# Editing a helical minibinder against a Treponema protein

A phenylalanine on a target loop sits between the two helices of an 82-residue minibinder, touching both. The target is the large polyvalent protein-associated domain-containing protein from Treponema saccharophilum.

Target sequence: MRVNYYEFYKRRLNENNPIGKDINGDSIYEYATVSEIPNELFKNPSYSVLLPEIPKFVENLIGFKNRKVLLKKKVILKTLRDHSEIELSMHKKILTLAVYNPTVFMKNKPISKPNYLAFVNEGDYYAVSTIDFDETKKYIEIVDWRKVDSKEFDRMIRKVSAEGGQFLIKAVDR

Starting binder: SEEKEEERKKLEEELRALIEQLFMFIQLVNRVVSRTAEEAAEGEATEEDIEETPKMAEKMVDTLEQLREMIRSVIEELRELE

That phenylalanine is F167. With nearby I169, it gives the target a nonpolar patch, flanked by charged D154 and R158 on a helix and R174 at the chain's end. Every structure, gain, loss and tie described here comes from computation, not measurement. Each trial edits the running best binder, initially the starting design, and is compared with it.

## Trial 1: Q21N

What happens when this glutamine on the binder's first helix is shortened?

Result: Predicted affinity falls sharply. Q21 rests against target K170 and hydrogen-bonds to its backbone, whereas the N21 design cannot be placed reliably on the target. Asparagine may be too short to make that bond.

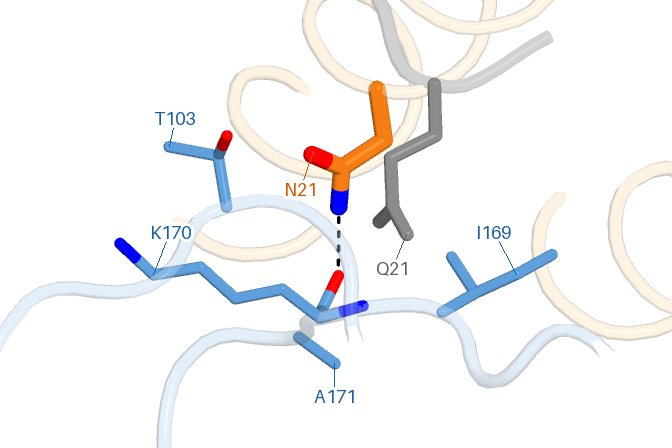
Q21N near target I169, K170 and A171, with the old side chain gray, the new one orange and target residues blue. In every panel, a dashed line is a polar contact in that particular model; the description keeps to bonds found in a majority of the models.

## Trial 2: F25Y+K59V

How does the binder fare with an added hydroxyl on helix 1 and valine replacing lysine on helix 2?

Result: Predicted binding is improved, and both edits are carried forward. Y25 keeps the ring's contact with target F167. Position 59 still touches target S161 but exchanges G164 for F167, a plausible partner for nonpolar valine. This trial cannot separate the edits' contributions.

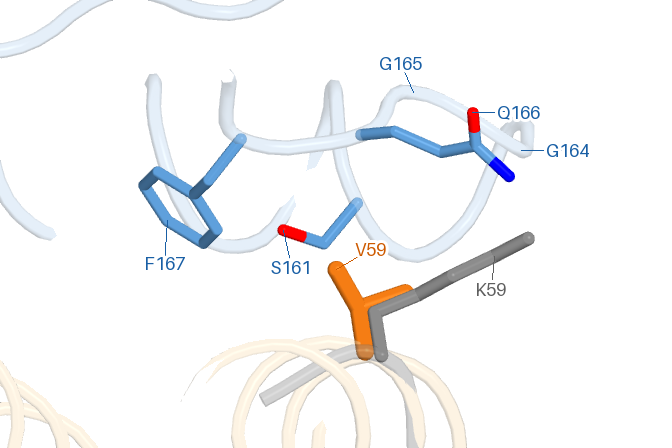
K59V beside target S161, G164 and F167.

## Trial 3: Q21Y+Q66L

What follows from replacing a glutamine on each helix, one with tyrosine and one with leucine?

Result: Predicted affinity is much lower. Y21 hydrogen-bonds to the target backbone at L168 instead of K170 and leans on I169. L66 retains contact with target I169, while binder M60 loses target F167. The bulky ring may disturb the fit along the loop, though either edit could be responsible.

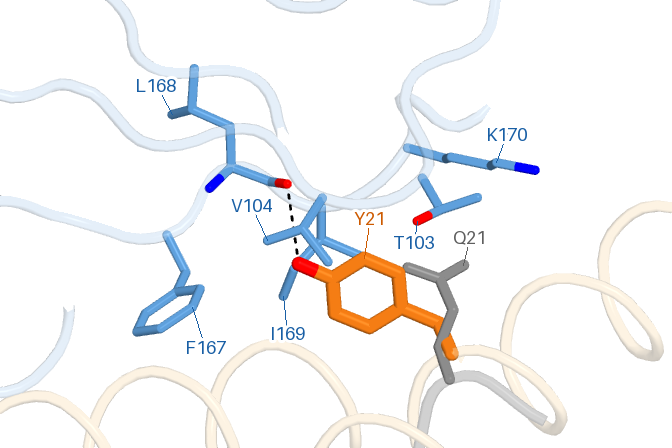
Q21Y with target L168, I169 and K170.

## Trial 4: A17L

Does a larger nonpolar side chain suit this helix 1 position?

Result: Predicted affinity rises, and L17 joins the running best. Alanine only grazes target V172, while leucine lies against K170 and A171. Covering more of the loop apparently outweighs the lost contact between binder L28 and target F167.

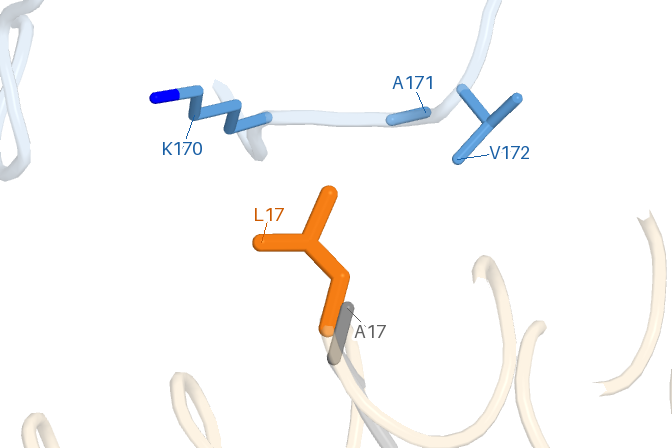
A17L alongside target K170, A171 and V172.

## Trial 5: K55S

What does trading a long lysine for a small serine do on helix 2?

Result: The edit is computed to be unfavorable. Both residues touch target A162, so the local contacts offer little explanation. Elsewhere, binder R31 loses its packing against target D154, and binder T36 its hydrogen bond to target R158.

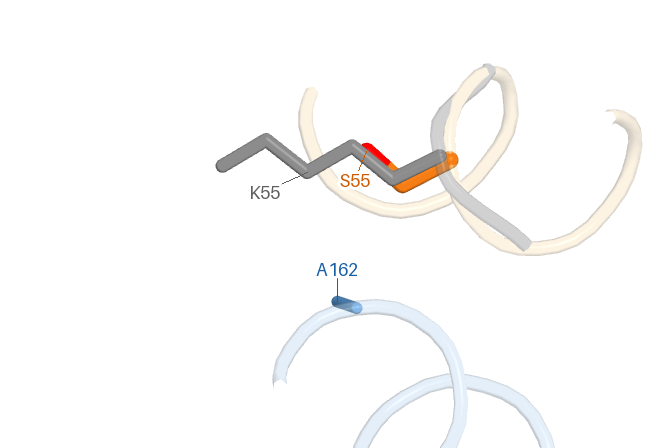
K55S next to target A162.

## Trial 6: T36D+E52F

What if helix 1 gains an acid while helix 2 trades one for an aromatic ring?

Result: By the model, this design is far less likely to bind, and no dependable bound arrangement emerges. In the running best, T36 hydrogen-bonds to target R158, and E52 forms salt bridges with target R158 and K159. Phenylalanine cannot pair with those charges, a plausible cause, although T36D may contribute.

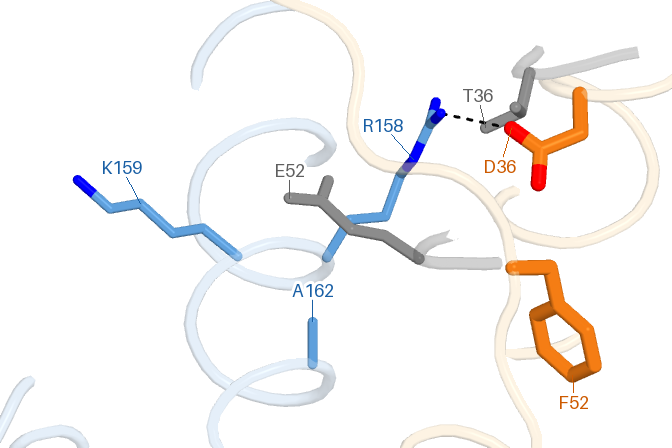
T36D+E52F near target R158, K159 and A162.

## Trial 7: D49E

Does lengthening this helix 2 acid by one carbon matter?

Result: Predicted binding is essentially unchanged, so D49 stays. Glutamate still touches target R158 but lacks aspartate's salt bridge to it. The binder's R31 and T36 contacts lost with K55S disappear here too, suggesting that those losses alone do not explain that earlier decline.

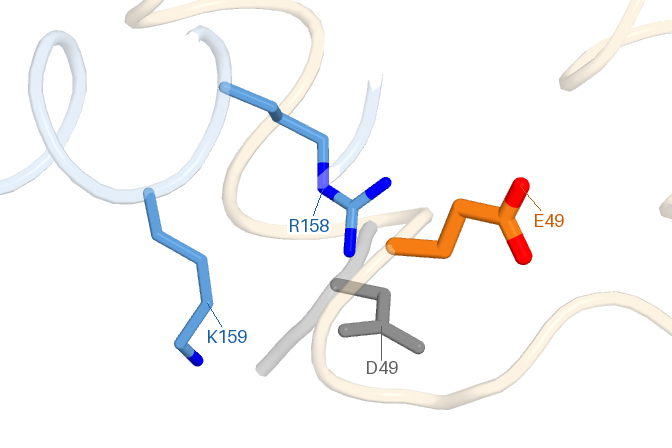
D49E beside target R158 and K159.

## Trial 8: E48Y

How does tyrosine compare with glutamate on helix 2, at the edge of the interface?

Result: Predicted affinity is lower. E48 only brushes target K159, and tyrosine makes similarly marginal contact with K159, A162 and E163. Meanwhile, binder E52 loses its packing and salt bridge with target R158, so the cost may come from unsettling a neighbor.

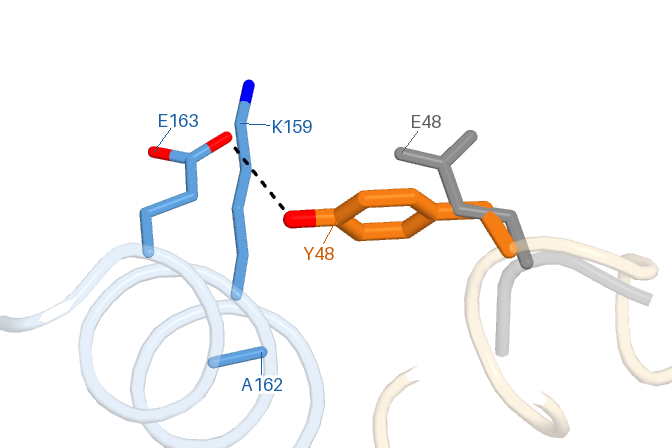
E48Y with target K159, A162 and E163.

## Trial 9: L17I

What happens when this helix 1 side chain branches closer to the backbone?

Result: Predicted affinity holds about level, and L17 is retained. Isoleucine keeps the contact with target K170 but gives up A171, which suggests that the latter is dispensable.

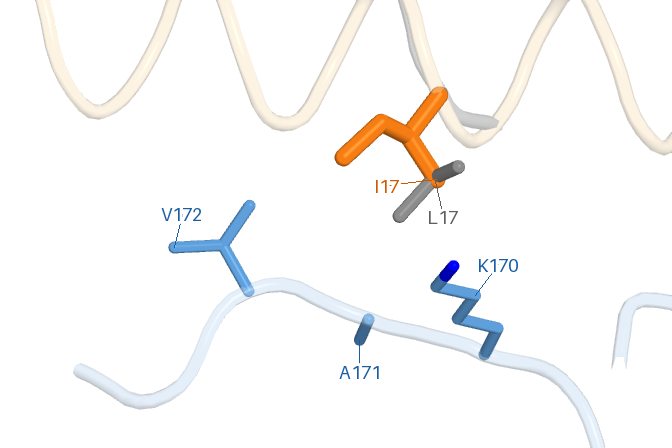
L17I near target K170, A171 and V172.

## Trial 10: Y25F

What does removing the hydroxyl introduced in trial 2 do, with V59 still present?

Result: Predicted binding is reduced. This reversal isolates the hydroxyl and supports keeping Y25. Both rings lie against target F167, and no hydrogen bond from tyrosine to the target appears, so the contacts leave the preference unexplained.

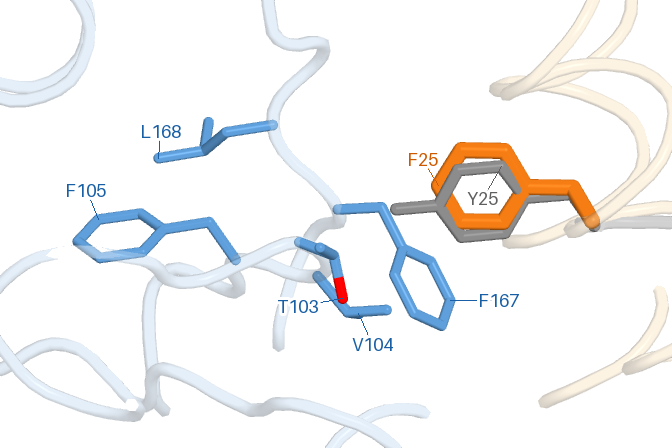
Y25F among target V104, F105, F167 and L168.

## Trial 11: E14Y+L67F

How does the design respond to a new aromatic ring on each helix?

Result: Predicted affinity falls. Y14 keeps target V172 and R174 within reach and adds A171, but forfeits the R174 salt bridge. F67 touches target F167 as well as I169. Binder Q21, V32 and T36 gain contacts, while L17 loses target A171 and V59 loses target S161 and F167. The missing charge pair or the rearranged packing could be responsible.

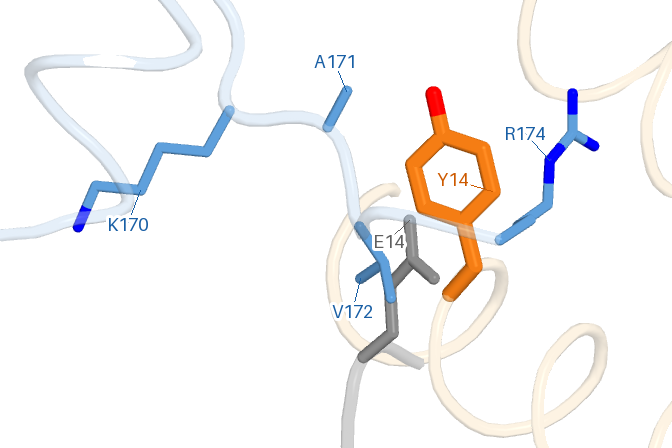
E14Y beside target A171, V172 and R174.

## Trial 12: M56F

What comes of replacing a flexible methionine on helix 2 with phenylalanine?

Result: Predicted affinity is higher, and F56 enters the running best. The ring preserves methionine's contacts with target R158 and S161 and also reaches I157 and F167. Binder V32 now meets target I157 too. Phenylalanine probably fills nonpolar space between the target's helix and loop.

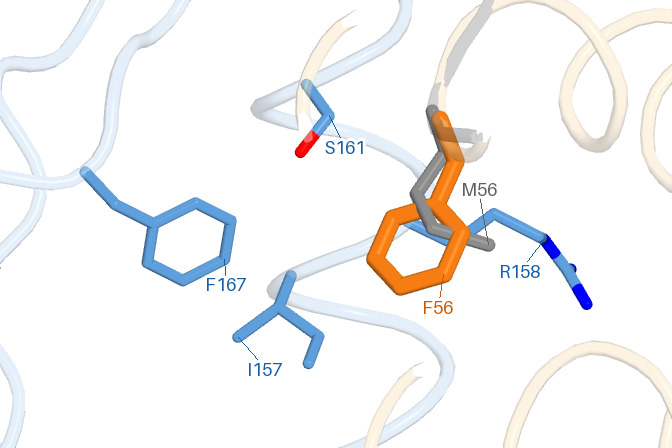
M56F among target I157, R158, S161 and F167.

## Trial 13: L67A

What is the effect of trimming this helix 2 leucine to alanine?

Result: There is little change in predicted binding, and L67 stays. Leucine rests on target I169, which alanine scarcely reaches. Binder T63, Q66 and M70 also contact that isoleucine, perhaps making leucine's contribution redundant.

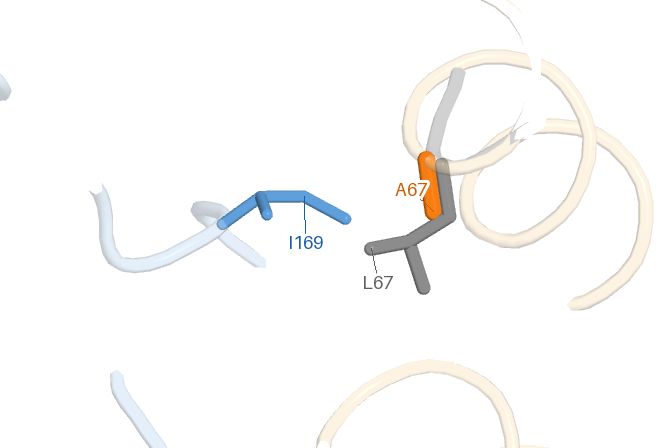
L67A next to target I169.

## Trial 14: L67R

How does arginine fare at the same position?

Result: The edit is computed to be strongly unfavorable. Arginine still touches target I169, but binder Q21, V32 and T63 lose their packing against target K170, I157 and I169, respectively. Since alanine is tolerated, the likely problem is a long, charged group beside a nonpolar patch.

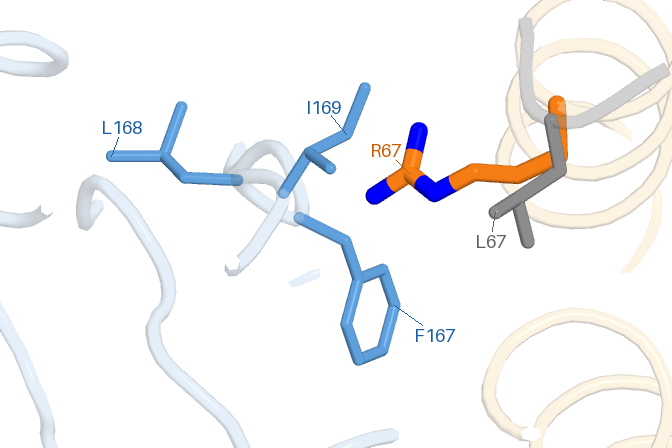
L67R with target F167, L168 and I169.

## Trial 15: E39F+E52K

What if a helix 1 glutamate becomes aromatic and a helix 2 glutamate reverses its charge?

Result: Predicted affinity falls. F39 settles against target K151, which E39 only skims. K52 keeps target A162 but loses the salt bridges to R158 and K159. Binder L28 gains contact with target I157, while binder R31, V32 and R35 lose some packing on the target helix. Charge repulsion at position 52 is plausible, but neither edit is tested alone.

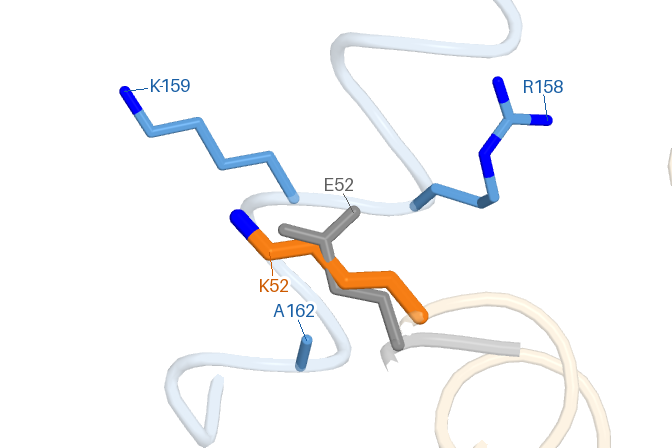
E52K near target R158, K159 and A162.

## The resulting design

The best design overall comes from trial 12 and carries A17L+F25Y+M56F+K59V. Its interface is modelled with confidence, and its predicted affinity is much higher than that of the starting binder.

Final binder: SEEKEEERKKLEEELRLLIEQLFMYIQLVNRVVSRTAEEAAEGEATEEDIEETPKFAEVMVDTLEQLREMIRSVIEELRELE

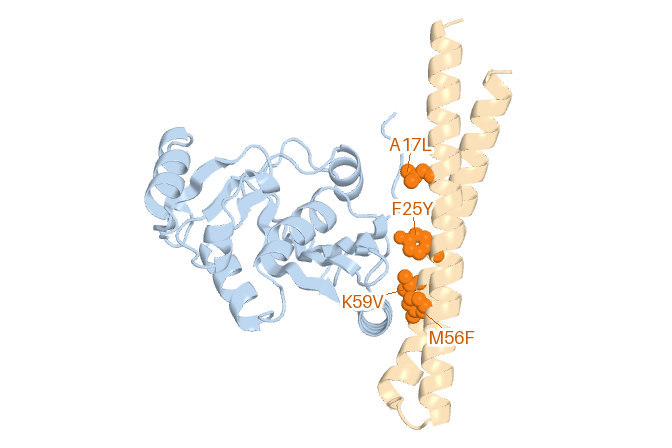
The whole final complex, with the target pale blue, the binder pale orange and side chains that differ from the start as orange spheres.

## What this target wants from a binder

The predictions favor nonpolar packing around target F167, supplied by binder Y25, F56, V59 and M60. Single edits support tyrosine at 25 and phenylalanine at 56, while valine's own contribution remains untested. Near target K170, they favor leucine or isoleucine at binder position 17 and a glutamine at 21 that reaches the target backbone.

Around this center, the favored designs keep complementary polar groups: binder E52 and T36 at target R158, binder R31 and R35 at target D154, and binder E14 at target R174. Support here is less direct, coming from paired edits or contacts alone. Binder position 49 accepts either acid, and 67 accepts leucine or alanine.

The predictions argue most strongly against shortening Q21 or placing arginine at 67. They also disfavor tyrosine at 48, serine at 55, and combinations that replace Q21 or remove the acids at 14 or 52.